# Reading an Interface: A Minibinder on an SCP2 Domain

## The target and the starting pose

The target is an SCP2 domain-containing protein from Fervidibacillus, possibly one domain of a longer chain. The binder is a 76-residue minibinder. Every structure and every ranking described here is computed, not measured at the bench, so whether any of these designs really binds is unknown.

Target sequence: MDGSRLVATLKAYPYAEILFPKEPLLVQLVVDGQSFFLSIRQGEILFQEEGTMESEIILSGTKAVMEEVIEGKRKLLEAIRLKGLQAKGSYRRLLLLESIFWLAGMQ

Starting design: MKLKYYAEILEKLKNGGDSSEDVLAAISDFFDELDNDEDDDSVEYYLSPAEQILKKVRNQAVEILKKFIKKEEKKQ

In silico complex, binder last:
Amino acid sequence: MDGSRLVATLKAYPYAEILFPKEPLLVQLVVDGQSFFLSIRQGEILFQEEGTMESEIILSGTKAVMEEVIEGKRKLLEAIRLKGLQAKGSYRRLLLLESIFWLAGMQ
Amino acid sequence: MKLKYYAEILEKLKNGGDSSEDVLAAISDFFDELDNDEDDDSVEYYLSPAEQILKKVRNQAVEILKKFIKKEEKKQ
């Protein structure tokens, strides 16, 4: 999974920052069993492969489905409902993350 | 969360000639409140009535924002 491309996609669409929270949204992505960590807030997007971050959302799945969701080609909550991804996190935080990916994927 | 309040504000902004500042402020406030509220930690495909309304308000906010963005891009 190419974290620099993900960060670049989120930064390239400046209108997406309207959706970014003031406190960091902390997301663990488990892609084919390998963990990646994403932090999103106003003015900062970080992507790391280190496993020290406590995360509010954990998404688990295949590379193919994860990339579709991150790129906004498939809605996050739909992928979870159809069991294309497994997710842990509050509904509100998952809804926020879905909106960020969906809006950023417009470009 | 004041879901009915946000739904009414967003509906007015969708139909009105309000300034981009009012639209962006309302959308930003809605998403900021999404992050700040504490909720039960579960995802089900049978949403509660409150969660169903929340999803509808979120959909409305995104659609308004998309329309605003397309309008701003044409000014380029």

In the modelled complex, the binder lays two helices across a largely greasy face of the target. From helix 2, Leu24 meets the target's Ile18, and Phe31 fits among the target's Leu19, Leu96 and Ser99. From helix 4, Leu54 lies against the target's Tyr91, Arg92 and Leu95, while Val62 and Lys66 reach its Trp102. Phe68 and Ile69 cover the target's Tyr15. Polar contacts frame this core: binder Asp37 pairs with the target's Arg92, and binder Arg58 with its Glu98. This design is the first incumbent, the one each mutant must outrank.

## Helix 2 against Ile18, Leu19 and Leu96

The first mutant carries M1E, I27W and F31Q. Met1 lies on the target's Arg92, Ile27 only grazes Ile18, and Phe31 fills the space between Leu19, Leu96 and Ser99. Which of these contacts can the binder afford to change? The mutant ranks far lower, and the incumbent stays. No reliable pose comes back, so the new contacts can't be read. Replacing greasy Phe31 with polar Gln probably costs something, but the three mutations aren't separated.

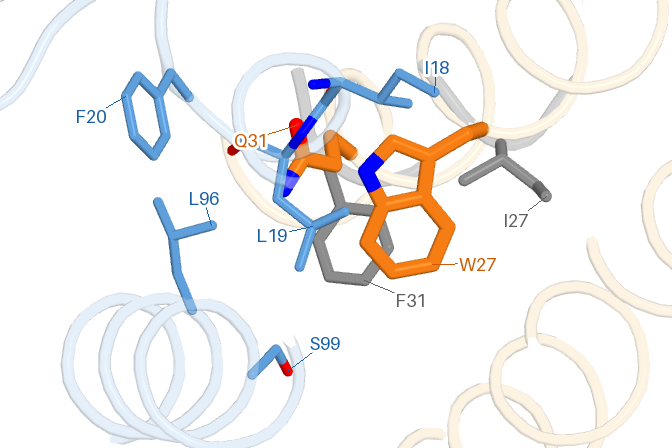
I27W and F31Q on binder helix 2, laid onto the earlier design's pose, with the old side chains in gray, the new ones in orange and the target's Ile18, Leu19, Phe20, Leu96 and Ser99 in blue. Only one of the repeated predictions is pictured each time, with dashes for its possible hydrogen bonds; a bond that most other predictions lack is treated as absent in the text.

The next mutant combines F31L, D41Q and K55R. Phe31 has the contacts just described; loop residue Asp41 brushes the target's Gly89 and Ser90, and Lys55 on helix 4 lightly touches Tyr91 and Leu95. This combination is also computed to be far less favorable, and the incumbent stays. Again there is no dependable pose. Leu keeps position 31 greasy but gives up the aromatic ring, which may matter; the other two mutations could contribute as well.

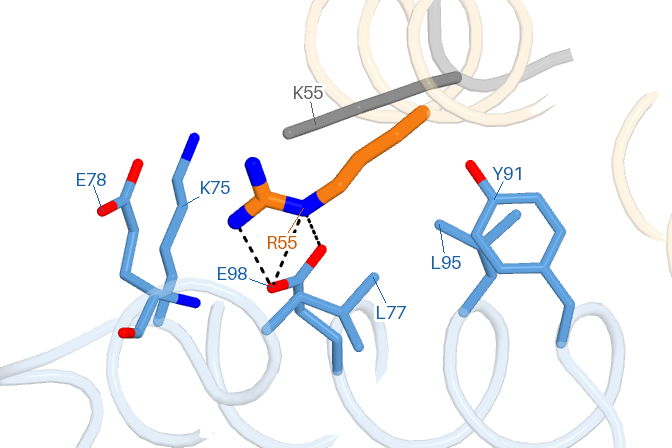
K55R on binder helix 4, with the target's Lys75, Leu77, Glu78, Tyr91, Leu95 and Glu98.

## Helix 4 over Tyr91 and Trp102

Here E51Y and L54F come together. Glu51 rests against the target's Tyr91, and Leu54 covers Tyr91, Arg92 and Leu95. The pair is expected to hurt, so the incumbent holds its place. Without a trustworthy pose, the contacts don't say which mutation is responsible; the larger ring at position 54 may simply be hard to fit.

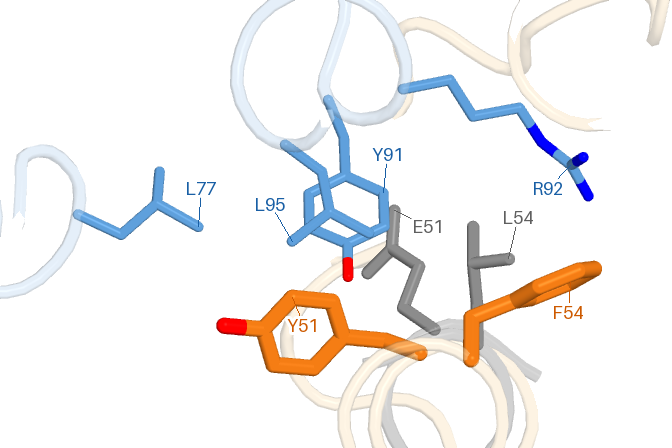
E51Y and L54F on binder helix 4, with the target's Leu77, Tyr91, Arg92 and Leu95.

Another mutant joins E51F to V62M. Glu51 starts from the same contact with Tyr91, and Val62 lies on the target's Trp102. This one ranks far higher and becomes the new incumbent. Phe51 now covers the target's Leu77 as well as Tyr91, and Met62 reaches Leu19, Ser99, Trp102 and Leu103. Nearby, binder Tyr45 and Tyr46 settle on Tyr91, and binder Asp35 pairs with the target's Arg93, while Leu34, Val43 and Leu47 each give up a contact. The likely reason is that both new side chains bury more greasy surface, though the two mutations can't be credited separately.

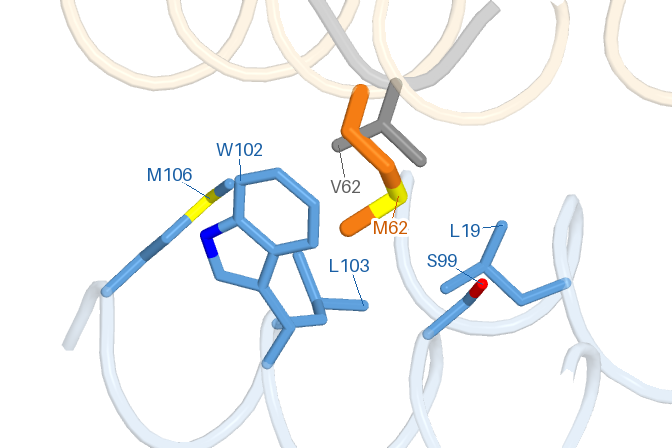
V62M on binder helix 4, with the target's Leu19, Ser99, Trp102, Leu103 and Met106.

## The rim: Lys22, Arg81 and Arg92

The mutant D32E/Y46M changes two helices at once. In the incumbent, Asp32 on helix 2 lies against the target's Lys22, and Tyr46 on helix 3 covers Arg81 and Tyr91. Its computed rank is essentially unchanged, so the incumbent stays. Glu32 forms a salt bridge with Lys22, while Met46 keeps Tyr91 but leaves Arg81. Small gains and losses may cancel.

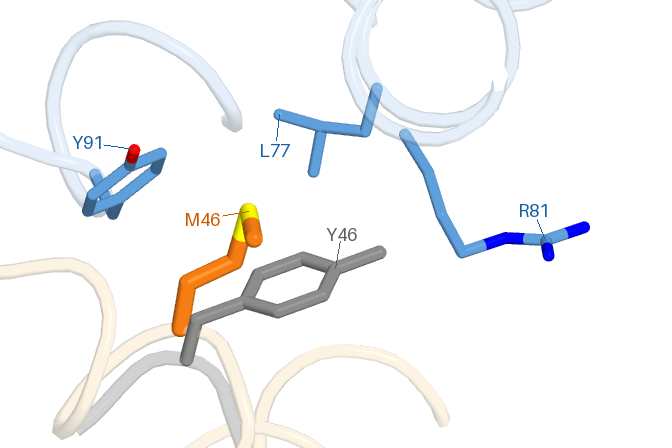
Y46M on binder helix 3, with the target's Leu77, Arg81 and Tyr91.

S28Q and E38Q are tried next. Ser28 on helix 2 only skims the target's Ile18, and loop residue Glu38 has no lasting contact with the target. The result is level with the incumbent, which is kept. Gln28 now rests on Ile18 and Gln38 grazes Arg92, but binder Asp35 loses its salt bridge with Arg93. The longer Gln28 probably gains little because Ile18 offers a polar side chain no partner.

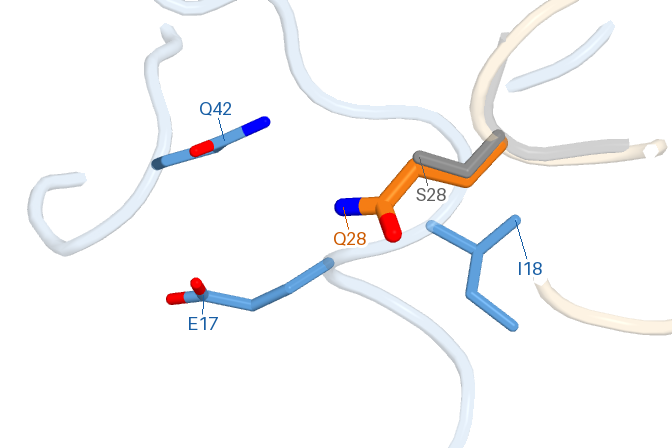
S28Q on binder helix 2, with the target's Glu17, Ile18 and Gln42.

Y46M returns, this time with E63D. Tyr46 still covers Arg81 and Tyr91, and Glu63 on helix 4 has only a faint contact with the target's Trp102. Once more the predictions show no real difference, and the incumbent remains. Met46 again keeps Tyr91 alone, Asp63 has no steady contact, and binder Phe51 adds one with Leu95. With so little contact at stake at position 63, a flat result is unsurprising.

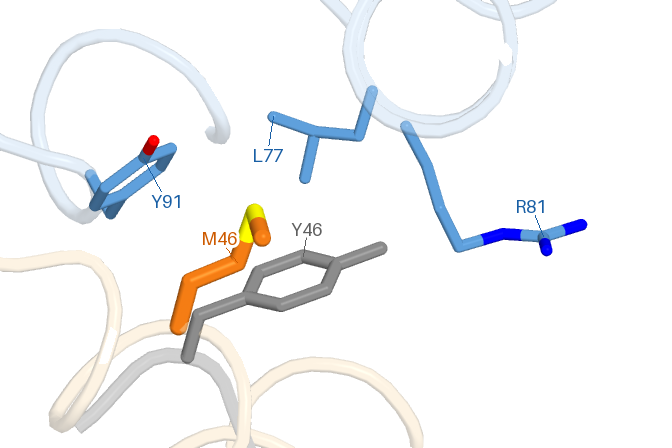
Y46M on binder helix 3, shown with the target's Leu77, Arg81 and Tyr91.

## Helix 4 along Leu95, Glu98 and Ser99

K55L, R58E and E63P all fall on helix 4. Lys55 lies along the target's Leu95, and Glu63 barely meets Trp102. Arg58 does far more: its side chain hydrogen-bonds to the backbone of Leu95 and to Ser99, forms a salt bridge with Glu98, and covers Trp102. The triple mutant is computed to be far less favorable, leaving the incumbent in place. No confident pose survives. R58E sets a negative charge where the target already has Glu98, and proline tends to break helices; either could be to blame.

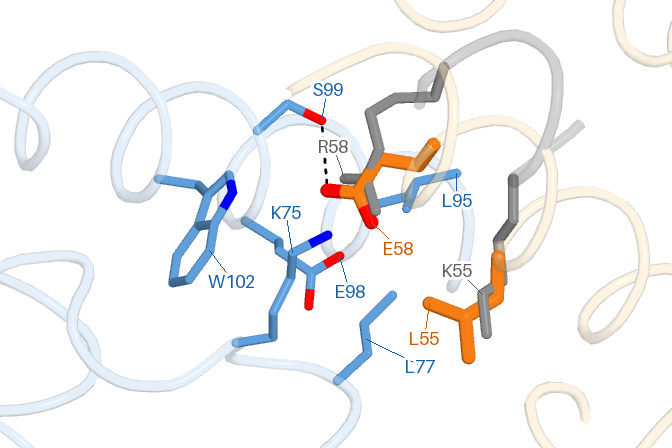
K55L and R58E on binder helix 4, with the target's Lys75, Leu77, Leu95, Glu98, Ser99 and Trp102.

Next come Y45D, K55F and M62H. Tyr45 on helix 3 covers the target's Tyr91 and hydrogen-bonds to Arg92, Lys55 lies on Leu95, and Met62 spans Leu19, Ser99, Trp102 and Leu103. The mutant ranks lower, and the incumbent stays. Asp45 loses steady contact altogether. Phe55 gains Leu77, and His62 gains a hydrogen bond to Ser99 but no longer reaches Leu19. Elsewhere, binder Ile27, Phe51 and Arg58 each lose a contact. The missing ring at position 45 is one plausible cause among three.

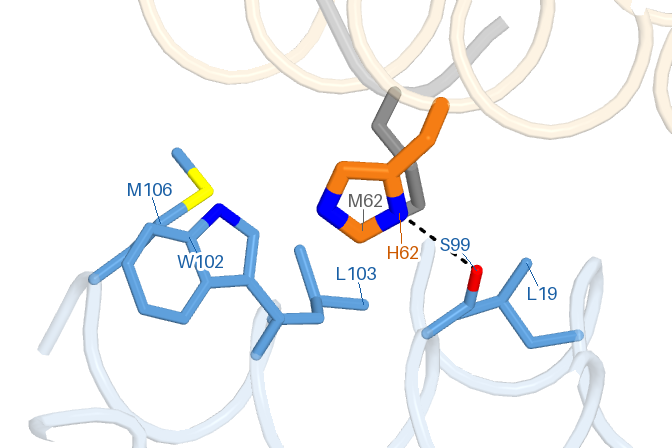
M62H on binder helix 4, with the target's Leu19, Ser99, Trp102, Leu103 and Met106.

The mutant I27K/K55W/F68W touches both long helices. Ile27 sits on the target's Ile18, Lys55 on Leu95, and Phe68 on Tyr15. Together the mutations are expected to hurt badly, so the incumbent is kept. The whole pose shifts: Lys27 finds no steady partner, Trp55 only skims Leu77 and Leu95, and Trp68 holds Tyr15 while adding Ile18. A charged Lys facing greasy Ile18 is a likely problem, but two bulky Trp residues arrive with it.

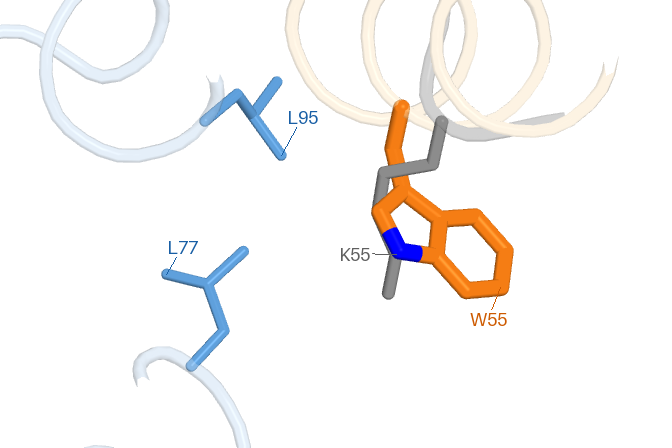
K55W on binder helix 4, with the target's Leu77 and Leu95.

## The loop and helix 3 beside Ser90 to Arg92

I27M, D40E and D41Q are made together. Ile27 lies on the target's Ile18; loop residues Asp40 and Asp41 lightly touch Ser90 and Tyr91, and Asp41 also touches Gly89. The mutant ranks below the incumbent, which is retained. Met27 now scarcely meets Ile18, Glu40 loses Ser90, and Gln41 settles on Gly89. The backbone of binder Asn36 gains a hydrogen bond to Ser90, while Phe68 leaves Tyr15. The weakened greasy contact at Ile18 may matter, though the loop mutations could be at fault too.

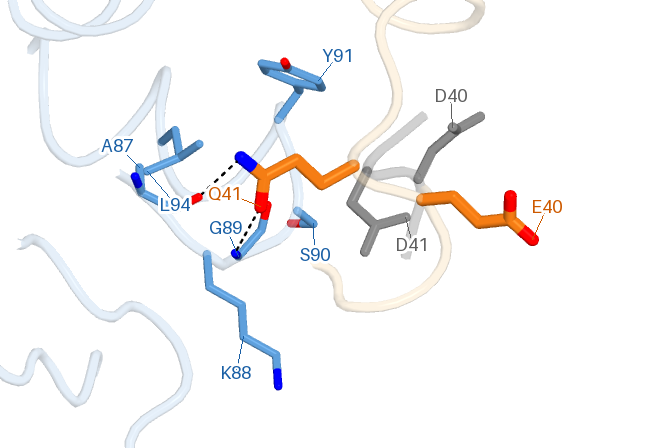
D40E and D41Q in the binder's loop, with the target's Ala87, Lys88, Gly89, Ser90, Tyr91 and Leu94.

D40S and Y45E revisit this corner. Asp40 has its light touch on Ser90 and Tyr91, and Tyr45 has its contact with Tyr91 and its hydrogen bond to Arg92. The outcome is unfavorable by computation, and the incumbent stays. Ser40 touches what Asp40 did. Glu45 still lies on Tyr91 but drops the hydrogen bond, and Lys55 slips off Leu95. Glu lacks the ring that Tyr offers to Tyr91, which is a reasonable suspicion rather than proof.

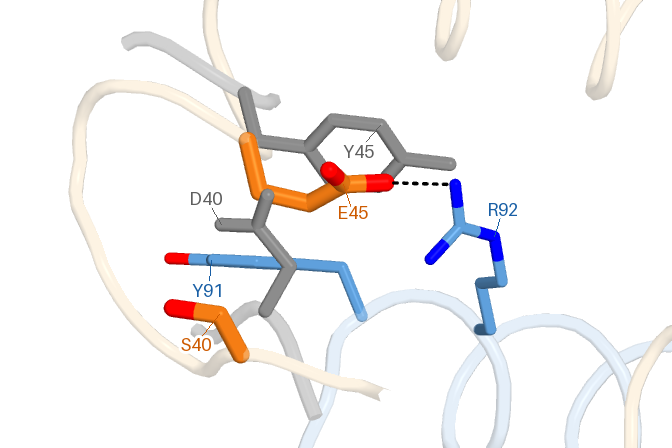
D40S and Y45E, with the target's Tyr91 and Arg92.

E38P is now paired with Y46M. Glu38 has no steady target contact, and Tyr46 covers Arg81 and Tyr91. The two designs rank about equal, so nothing is carried forward. Pro38 grazes Arg92, and Met46 keeps Tyr91 without Arg81. Met appears able to stand in for Tyr here because it still offers Tyr91 a greasy surface.

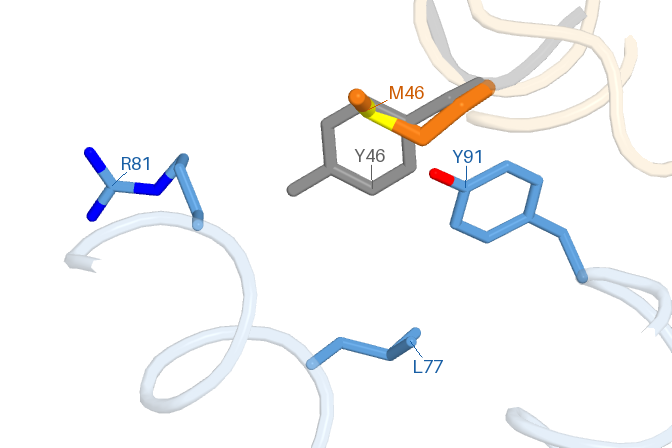
Y46M on binder helix 3, drawn beside the target's Leu77, Arg81 and Tyr91.

## Lys22, Tyr15 and the ends of the long helices

E38P appears again, now with D32N. Asp32 lies against the target's Lys22, and Glu38 is free of steady contact. This mutant ranks higher and becomes the incumbent, now carrying Asn32 and Pro38. The contacts don't explain the gain: Asn32 lets go of Lys22, and Pro38 only grazes Arg92. Binder Asp35 also no longer sits close to the target's like-charged Glu56, but the same relief came with earlier mutants that ranked level.

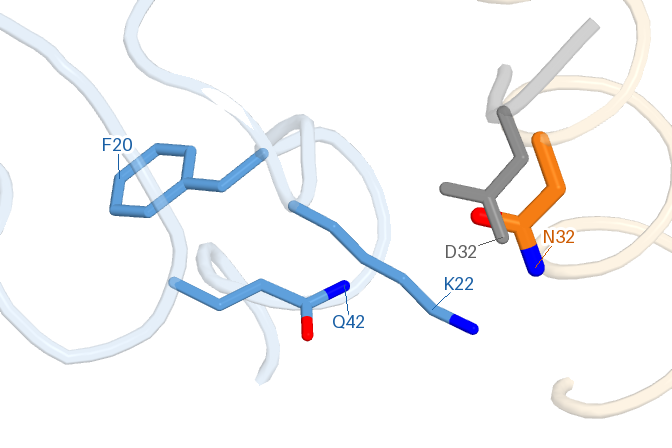
D32N on binder helix 2, with the target's Phe20, Lys22 and Gln42.

E63D and F68L follow. Glu63 barely meets the target's Trp102, and Phe68 covers Tyr15. The mutant is predicted to be worse, and the incumbent stays. Neither new side chain has a steady contact. Leu is smaller than Phe and has no ring, so losing Tyr15 is the likelier cost.

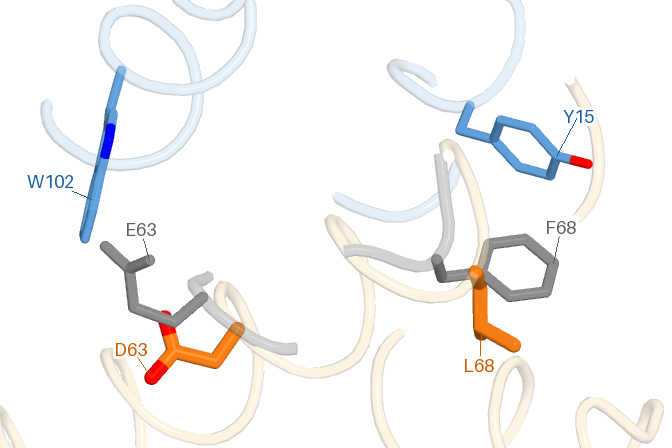
E63D and F68L on binder helix 4, with the target's Tyr15 and Trp102.

F31W is joined by E63L. Phe31 sits among Leu19, Leu96 and Ser99, and Glu63 keeps its faint contact with Trp102. The pair ranks lower, leaving the incumbent unchanged. Trp31 touches the same three residues and Leu63 touches nothing steadily, so the contacts don't account for the drop. Trp may be too bulky for this spot.

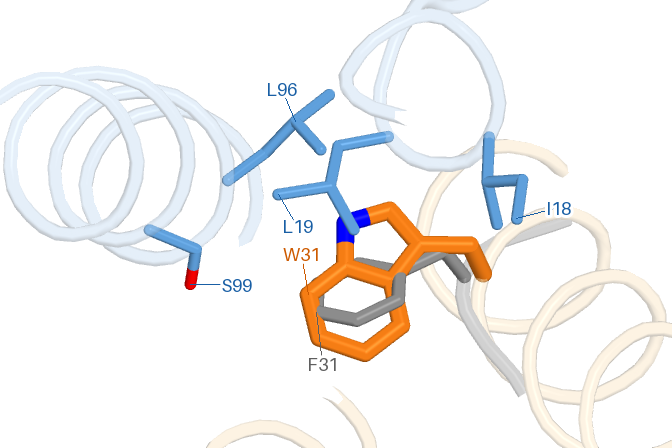
F31W on binder helix 2, with the target's Ile18, Leu19, Leu96 and Ser99.

L10F, N32E and A50E are combined next. Leu10 on helix 1, Asn32 on helix 2 and Ala50 on helix 4 all lack steady contact with the target. The mutant ranks higher and becomes the incumbent. Glu32 forms a salt bridge with the target's Lys22, a natural pairing of opposite charges. Phe10 and Glu50 still don't touch the target, so any help from them would have to be indirect, and the mutant doesn't divide the credit.

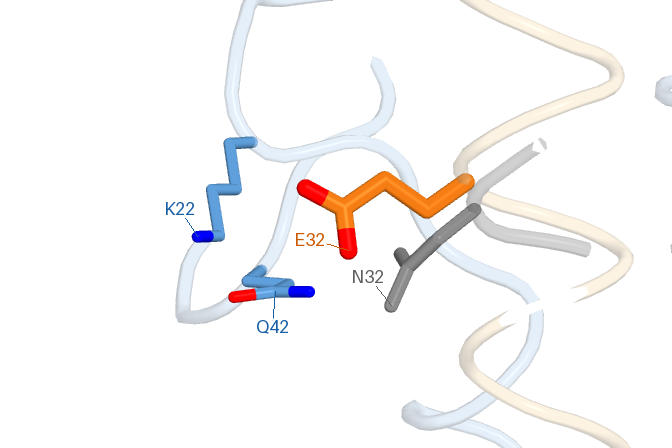
N32E on binder helix 2, with the target's Lys22 and Gln42.

## The best design as a whole

That incumbent is the overall best, and it is predicted to be far better than the starting design. It carries L10F, D32E, E38P, A50E, E51F and V62M.

Final design: MKLKYYAEIFEKLKNGGDSSEDVLAAISDFFEELDNDPDDDSVEYYLSPEFQILKKVRNQAMEILKKFIKKEEKKQ

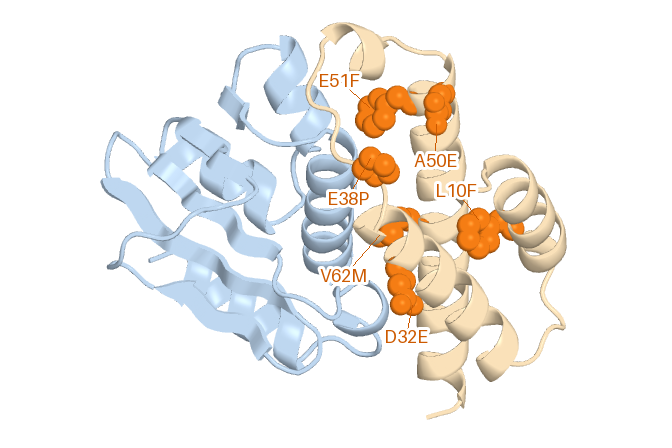
The whole final complex, with the target in pale blue, the binder in pale orange and the side chains that differ from the start as orange spheres.

## What this target wants from a binder

The predictions favor a greasy core with charges at its rim. On helix 2, they favor Phe31 against the target's Leu19 and Leu96: Gln, Leu and Trp all appear in lower-ranked mutants, though never alone. Ile27 suits Ile18 better than Trp, Lys or Met seem to, with the same caution.

On helix 4, Phe51 and Met62 arrive together with the largest gain, covering Leu77, Tyr91, Trp102 and Leu103. Phe68 is favored over Leu or Trp at Tyr15. Arg58 has partners in Glu98, Ser99 and the backbone of Leu95, so an acidic residue there looks like a poor choice. Lys55 is best left alone, since no replacement appears in a mutant that ranks higher.

Tyr45 should keep its ring on Tyr91, as both acidic replacements come in lower-ranked mutants. Position 46 is more forgiving: Tyr and Met rank alike in three pairings. At position 32, an acid can pair with Lys22, but the Asn mutant also ranked higher, so that charge is helpful at most, not essential. Pro38 is tolerated and may help.

The things to avoid are a charge facing Ile18, a negative charge beside Glu98, proline within helix 4, and extra bulk where the fit is already close. Because nearly every mutant mixes mutations, these are leanings to test one at a time, not rules.